Biochemist: The target is a sulfur relay protein of the TusE/DsrC/DsvC family, from Gammaproteobacteria; the chain shown may be one domain of it. The binder is a 76-residue minibinder.
Target sequence: MSDSGDFIEQYDRPAVSDPSDPFAGLDPWDEEKARQLAAEEGIELTDDHWQILRALRAHYAEREGKLQAVETLRFMEEQVRSHQLKDLYKLFPNGPVRQATKIAGIPTPHEAVDPHFGSVM
Starting binder sequence: SEAEEEILLVFMLAADYFRRNGQEEIFEEIVEMFEEFLETGDIEEILERYSGRHDNAAYEEMLERMRRIIARRRRQ

Structure prediction before any mutation:
């Protein structure tokens, strides 16, 4: 019978969940996963997208997993070559913070989505 | 400041909403307001110039939220 402990130890990754590691509870992420998530959003990733996505994951780690919507938007704007908000919306047309955090495989700040805004009733 | 962050959040939510709903003319105007606020910080001057531009309930909701933020700040 195979040793069940062997297949767990076959993967070279952090051995134990570190409660201070903001990635510990997240799915594995790589370029293939990012492209899959981007395709779900109708986005084909370019070098400009990758610059933002990699910077965003590093920023998420620096903030110890605690992103805020406005701060994240302003950080992403700084990563766009033009530093113009309009160009950020060209890369992520349906909501830069929501789309980019999804594609980067990190949690979206809850205030980045307000289902009550725009209710005409 | 807290008021500034709240105003920026309203701009972000409005820009996302109008872009997502295909209302491109309003979306582009909101982005202009947003960028102007980032440059000048003068939300009251911006609201004065942009009030009444669109007969649209979500646009008026955006303006109203910002007015409430400004009103709360003046109490501090």
């Amino acid at each position: 019978m195979s040793d069940s402990g062997d297949f767990i130890e076959q993967y070279d990754r952090p051995a134990v969940s570190d409660p201070s590691d903001p990635f510990a509870g997240l799915d594995p992420w790589d370029e293939e996963k990012a492209r899959q998530l981007a395709a779900e959003e109708g986005i084909e990733l370019t070098d400009d997208h990758w610059q933002i996505l990699r910077a965003l994951r590093a920023h998420y780690a620096e903030r110890e997993g605690k992103l805020q919507a406005v701060e994240t938007l302003r950080f992403m704007e700084e990563q766009v070559r033009s530093h113009q908000l309009k160009d950020l919306y060209k890369l992520f047309p349906n909501g830069p913070v929501r789309q980019a955090t999804k594609i980067a495989g990190i949690p979206t700040p809850h205030e980045a989505v307000d289902p009550h805004f725009g209710s005409v009733m | 400041s807290e008021a500034e962050e709240e105003i920026l959040l309203v701009f972000m939510l409005a820009a996302d909403y109008f872009r997502r709903n295909g209302q491109e003319e309003i979306f582009e105007e909101i982005v202009e307001m947003f960028e102007e606020f980032l440059e000048t910080g003068d939300i009251e001057e911006i609201l004065e110039r942009y009030s009444g531009r669109h007969d649209n309930a979500a646009y008026e909701e955006m303006l109203e939220r910002m007015r409430r933020i400004i009103a709360r700040r003046r109490r501090q």
Where does the binder sit?

Structural biologist: On a mostly greasy surface with charges around it. Target helices supply A69, V70, L73, L85 and Y89, along with the charged R74, E77, K86 and K90. Target loops add P93, N94 and G95, then a stretch near the chain's end that includes D114, F117 and G118. The binder covers this with its helices 1, 2 and 4. Every structure here is a model, and every change in binding is a prediction, not a measurement.

Biochemist: The first candidate is M12Q, in the middle of binder helix 1. How does it compare with the starting design?

Structural biologist: M12Q is far inferior by the score, so M12 stays. In the starting design, binder M12 lies against target A69, L73 and A112. Q12 keeps only L73. Binder R19 picks up a hydrogen bond to the backbone of target P93, but that doesn't rescue the prediction. A likely reason is that a polar amide suits this greasy patch poorly.

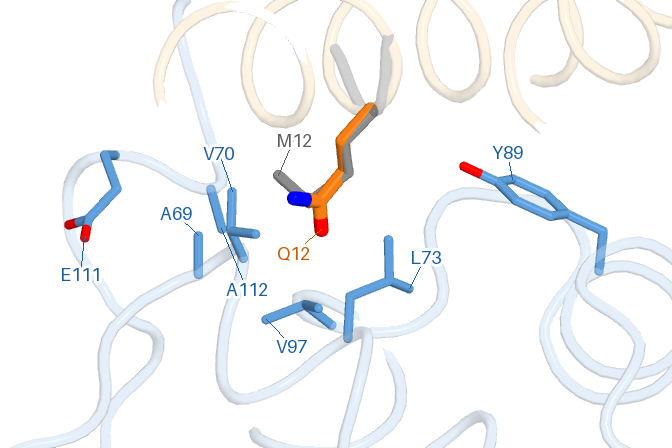
Close-up of M12Q, with the old side chain in gray, the new one in orange and target residues A69, V70, L73, Y89, V97, E111 and A112 in blue. Each close-up shows one of several predicted models, with close polar atoms joined by dashes; the description keeps to bonds found in a majority of the models.

Biochemist: Next, two edits together: A15S on helix 1 and E28D on helix 2.

Structural biologist: A15S+E28D is superior by the score and becomes the incumbent, so S15 and D28 carry forward. S15 still touches target Y89, as A15 did, and position 28 has no lasting contact before or after. Around them, binder D16 and R19 now rest against Y89 and V31 reaches L85, while E35 gives up its contacts with L85 and the backbone of K86. The contacts don't show which edit matters, so the gain belongs to the pair.

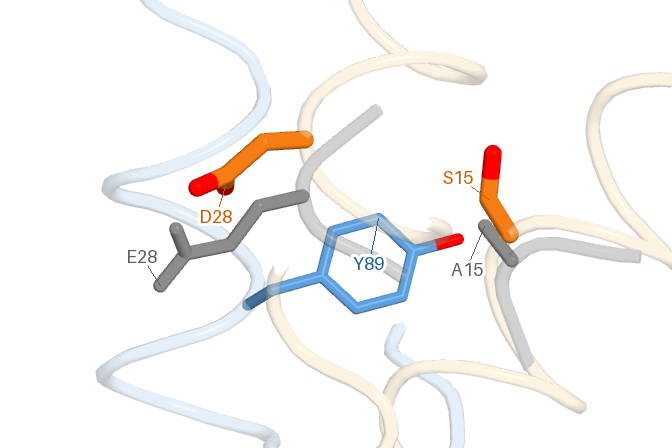
Close-up of A15S and E28D, with target residue Y89.

Biochemist: L13Y puts a large aromatic ring on helix 1. What does the model say?

Structural biologist: L13Y leaves predicted affinity about level with the incumbent, and L13 is kept. L13 touches only target D114. Y13 reaches more: V113, D114 and F117, plus a hydrogen bond to the backbone of E111. Those extra contacts bring no predicted gain, and the model doesn't show why.

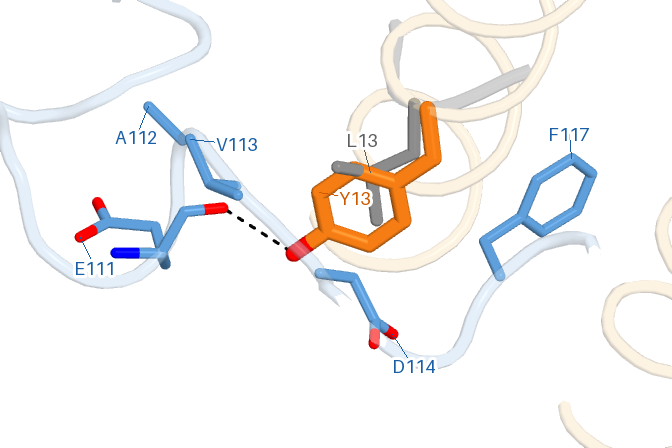
Close-up of L13Y, with target residues E111, A112, V113, D114 and F117.

Biochemist: R65Q is on helix 4. It swaps a positive side chain for a neutral, polar one.

Structural biologist: R65Q is predicted to destabilize the complex, so R65 remains. Binder R65 forms a salt bridge with target D114 and lies along F117. Q65 has no salt bridge and only grazes F117. Binder E61 also loses its hydrogen bond to the backbone of G118, and R20 leaves N94, though L13 gains F117 and E35 regains L85. The lost charge pairing is the probable cause, since glutamine is neutral.

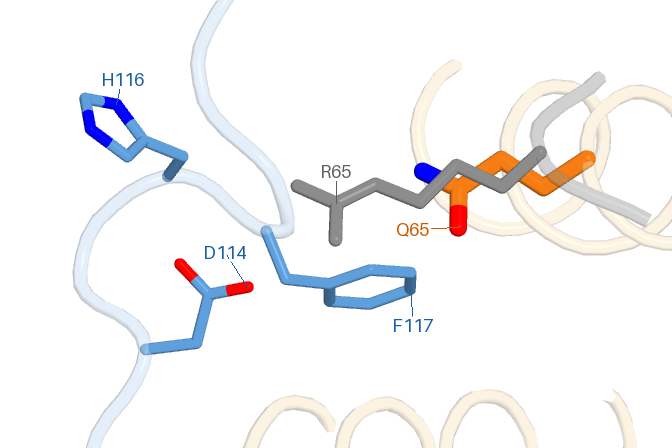
Close-up of R65Q, with target residues D114, H116 and F117.

Biochemist: Another pair: E5I near the start of helix 1, with R65I on helix 4.

Structural biologist: E5I+R65I is far less likely to bind, by the model, and neither edit is kept. The incumbent's E5 has only a marginal contact with target V70, while R65 pairs with D114 and covers F117. The prediction doesn't place this variant reliably, so its new contacts can't be read. Isoleucine has no charge to offer D114, which may contribute, but the two edits can't be separated.

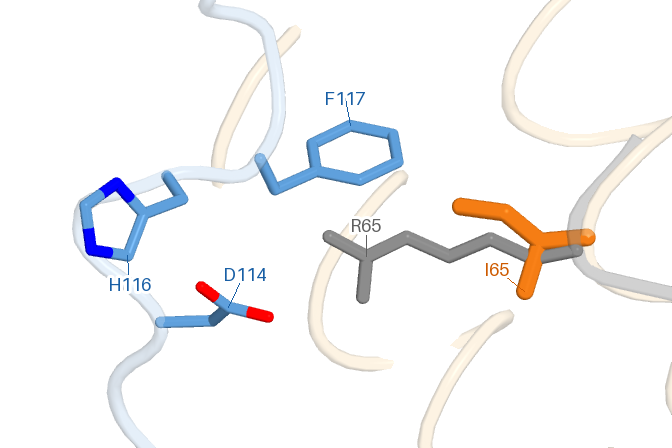
Close-up of R65I, laid onto the earlier design's pose, with target residues D114, H116 and F117.

Biochemist: What about L13M+E61I, which changes helices 1 and 4 together?

Structural biologist: L13M+E61I is far inferior by the score, so L13 and E61 both stay. M13 keeps the contact with target D114 that L13 had. E61 had touched F117 and hydrogen-bonded to the backbone of G118; I61 holds neither, and binder R65 comes away from F117 too. The visible losses cluster near position 61, but this pair alone can't assign the blame.

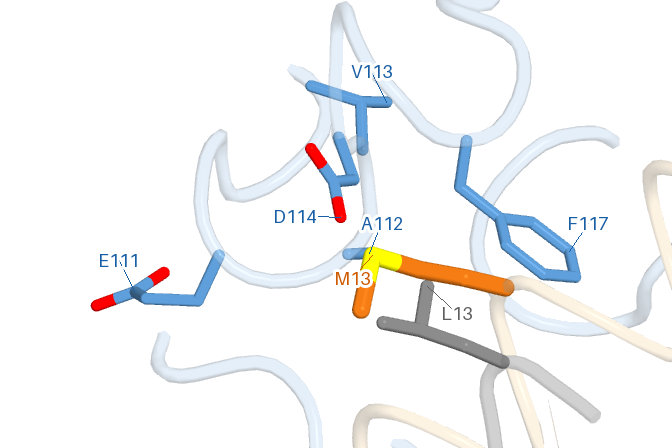
Close-up of L13M, with target residues E111, A112, V113, D114 and F117.

Biochemist: E4R reverses a charge near the start of helix 1.

Structural biologist: E4R is expected to help, and R4 joins the incumbent. E4 had no lasting contact with the target. R4 comes near target R74, and two positive charges should, if anything, repel. The contacts therefore don't explain the improvement.

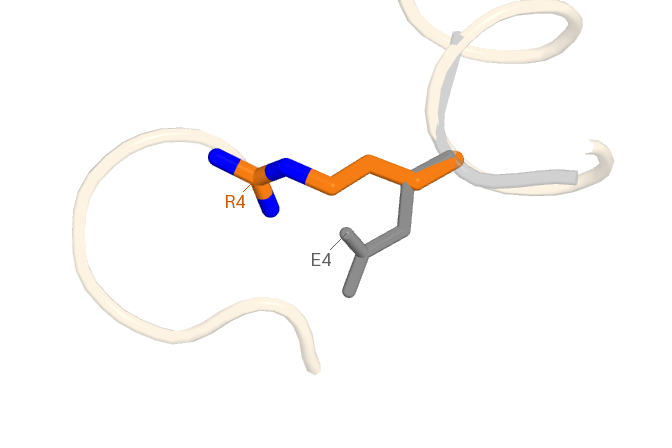
Close-up of E4R, with no target residue close enough to be drawn.

Biochemist: Y17R+E25P replaces an aromatic residue on helix 1 and puts a proline into helix 2.

Structural biologist: Y17R+E25P is predicted to destabilize the complex by a wide margin, so Y17 and E25 are retained. Y17 lies against target F117 and G118; R17 holds neither. Nearby, binder A14 and E61 lose F117, and L13 loses D114. E35 gains contact with L85, including a hydrogen bond to its backbone. Position 25 doesn't touch the target in either version. Losing the aromatic ring beside F117 is a plausible cause, but proline can also disturb a helix, so the blame stays shared.

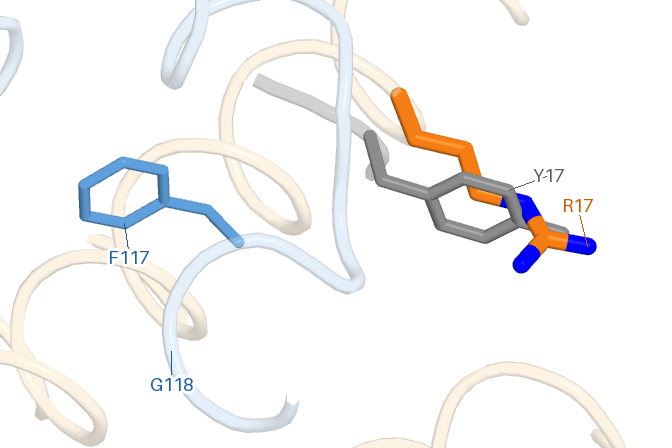
Close-up of Y17R, with target residues F117 and G118.

Biochemist: R19F trades a long, charged side chain on helix 1 for an aromatic one.

Structural biologist: With R19F, predicted affinity increases, and F19 is carried forward. R19 touches target Y89 and P93; F19 touches both and adds K90. On binder helix 2, E24 now forms a salt bridge with target K86 and F27 also meets K86, while D28 and V31 let go of it. An aromatic ring probably suits the surface of Y89 and P93 better than a charged chain does.

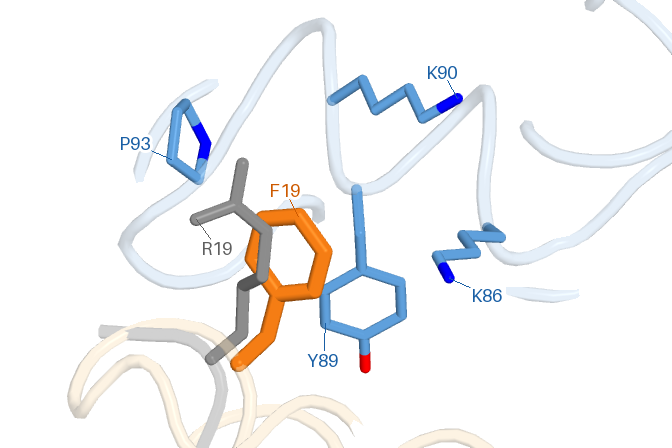
Close-up of R19F, with target residues K86, Y89, K90 and P93.

Biochemist: Does that position need the ring, or just something greasy? F19L asks that.

Structural biologist: F19L is inferior by the score, so F19 stays. L19 still meets target Y89 and P93 but loses K90. The helix 2 contacts shift back as well: E24 and F27 leave K86, while D28 and V31 return to it. Leucine is greasy but smaller and not aromatic, which suggests that the ring itself matters here.

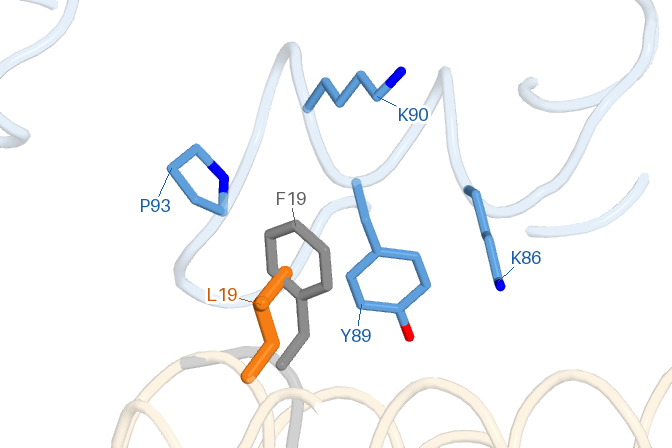
Close-up of F19L, with target residues K86, Y89, K90 and P93.

Biochemist: E61R now tests position 61 by itself, with the charge reversed.

Structural biologist: E61R makes no real difference to the prediction, and E61 is kept. R61 still hydrogen-bonds to the backbone of target G118, and it exchanges F117 for V120. Binder L13 moves onto F117 as R65 moves off it. One set of contacts seems to stand in for the other.

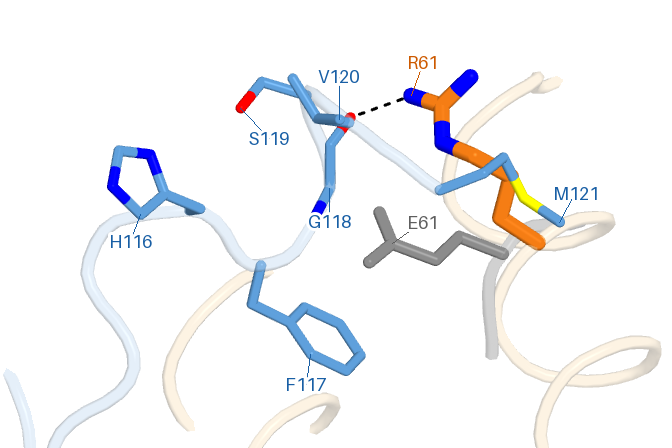
Close-up of E61R, with target residues H116, F117, G118, S119, V120 and M121.

Biochemist: E24Y+L38R changes two positions on helix 2.

Structural biologist: E24Y+L38R scores about the same as the incumbent, so neither edit is adopted. Y24 loses the contact and salt bridge that E24 made with target K86. L38 had rested on R74; R38 instead forms a salt bridge with E77, though it sits near the like-charged R74. One salt bridge goes and another appears, which may balance out, but the pair can't show that.

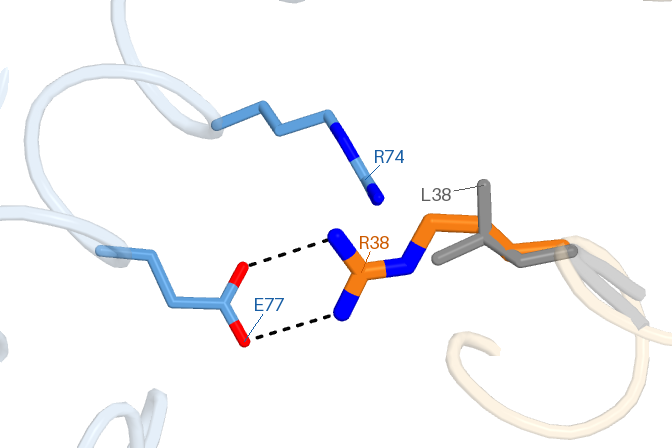
Close-up of L38R, with target residues R74 and E77.

Biochemist: E24L then takes position 24 alone.

Structural biologist: E24L is neither more nor less likely to bind, by the model, and E24 remains. L24 has no lasting contact with the target, so both the touch and the salt bridge to K86 are gone. That pairing therefore looks dispensable in the predictions. It also makes the loss of the same salt bridge a weak explanation for the F19L result.

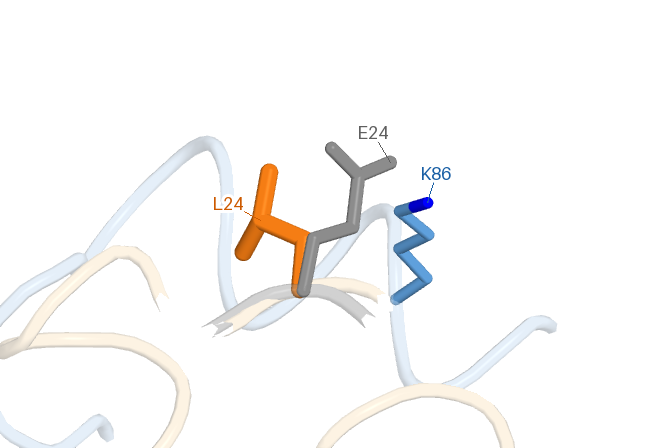
Close-up of E24L, with target residue K86.

Biochemist: Back to helix 4 with E61L, a greasy side chain in place of a charged one.

Structural biologist: E61L leaves the score essentially unchanged, so E61 holds its place. L61 gives up F117 and the hydrogen bond to the backbone of G118, and touches target G118 and V120 instead. Binder L13 gains F117, and A58 gains G118. These new greasy contacts may make up for the lost polar one.

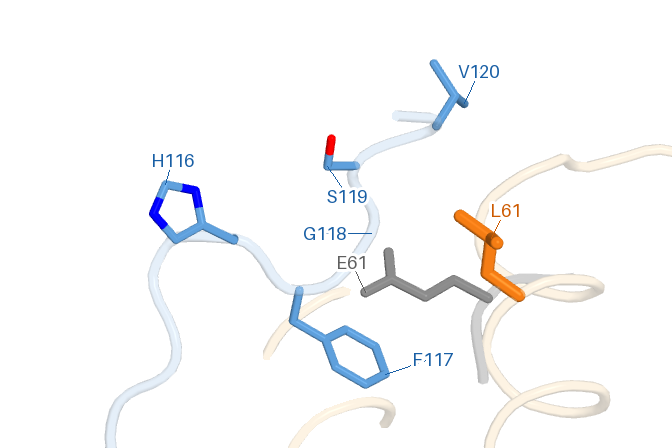
Close-up of E61L, with target residues H116, F117, G118, S119 and V120.

Biochemist: And E61Y, with an aromatic ring at the same position?

Structural biologist: E61Y is on a par with the incumbent by the score, and E61 stays. Y61 keeps target F117 but not the hydrogen bond to G118. Binder L13 reaches F117 while R65 leaves it. Arginine, leucine and tyrosine are all tolerated here, so the poor L13M+E61I result can't be put down simply to losing E61's own contacts.

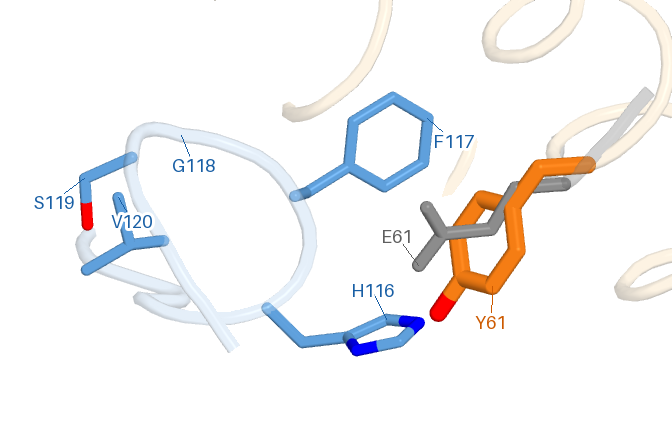
Close-up of E61Y, with target residues H116, F117, G118, S119 and V120.

Biochemist: A14L enlarges a small side chain on helix 1.

Structural biologist: A14L is expected to hurt, and A14 is kept. L14 still touches target F117, and binder L13 now does too. But Y17 loses G118, and E61 loses both F117 and its hydrogen bond to the backbone of G118. The bulkier leucine may crowd its neighbors at this spot.

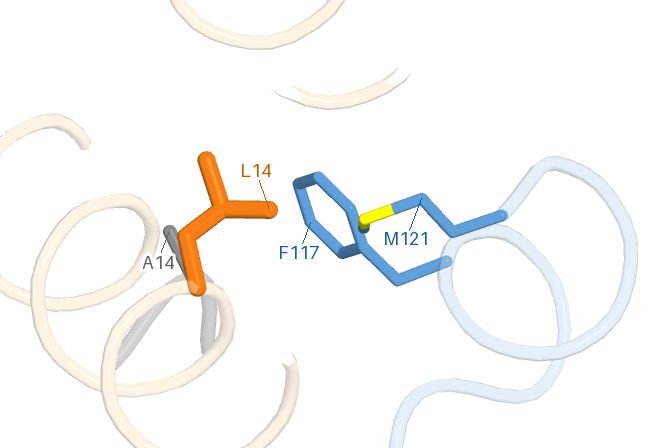
Close-up of A14L, with target residues F117 and M121.

Biochemist: So which design stands at the end?

Structural biologist: The one carrying A15S, E28D, E4R and R19F. It is far superior to the starting design by the score, and its interface is modelled with confidence. Whether it really binds is unknown.
Final binder sequence: SEAREEILLVFMLASDYFFRNGQEEIFDEIVEMFEEFLETGDIEEILERYSGRHDNAAYEEMLERMRRIIARRRRQ

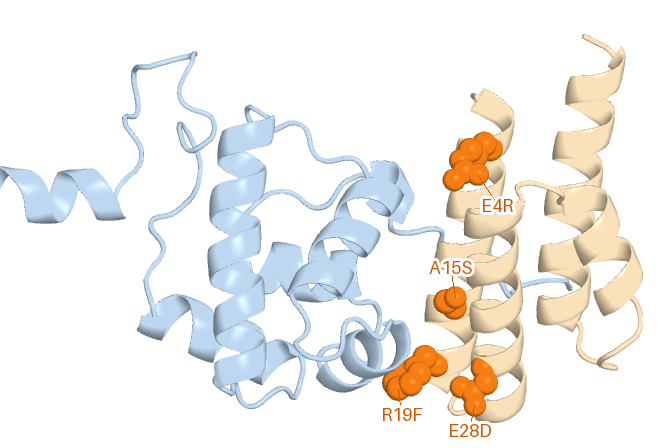
The whole final complex, with the target in pale blue, the binder in pale orange and the side chains that differ from the start as orange spheres.

Biochemist: What does this target want from a binder, then?

Structural biologist: The predictions favor a greasy side chain at binder position 12, facing target A69, L73 and A112; polar glutamine does badly there. At 19 they favor an aromatic ring against Y89, K90 and P93, with phenylalanine ahead of both arginine and leucine. Position 65 should keep its positive charge for D114: glutamine is worse alone, and isoleucine fails in a pair.

Near F117, small alanine is preferred to leucine at 14. Tyrosine at 17 looks worth keeping, though its replacement was only tried alongside a proline in helix 2.

Other positions are more forgiving. Position 13 accepts leucine or tyrosine, and 61 accepts glutamate, arginine, leucine or tyrosine, although L13M+E61I together do badly. At 24, the salt bridge to K86 seems optional. S15 with D28 helps as a pair, and R4 helps for reasons the contacts don't reveal.

What to avoid, then, is a polar side chain in the greasy patch, a lost charge opposite D114, and extra bulk at 14. More contacts alone aren't a reliable guide: L13Y gains several and is predicted to bind no better.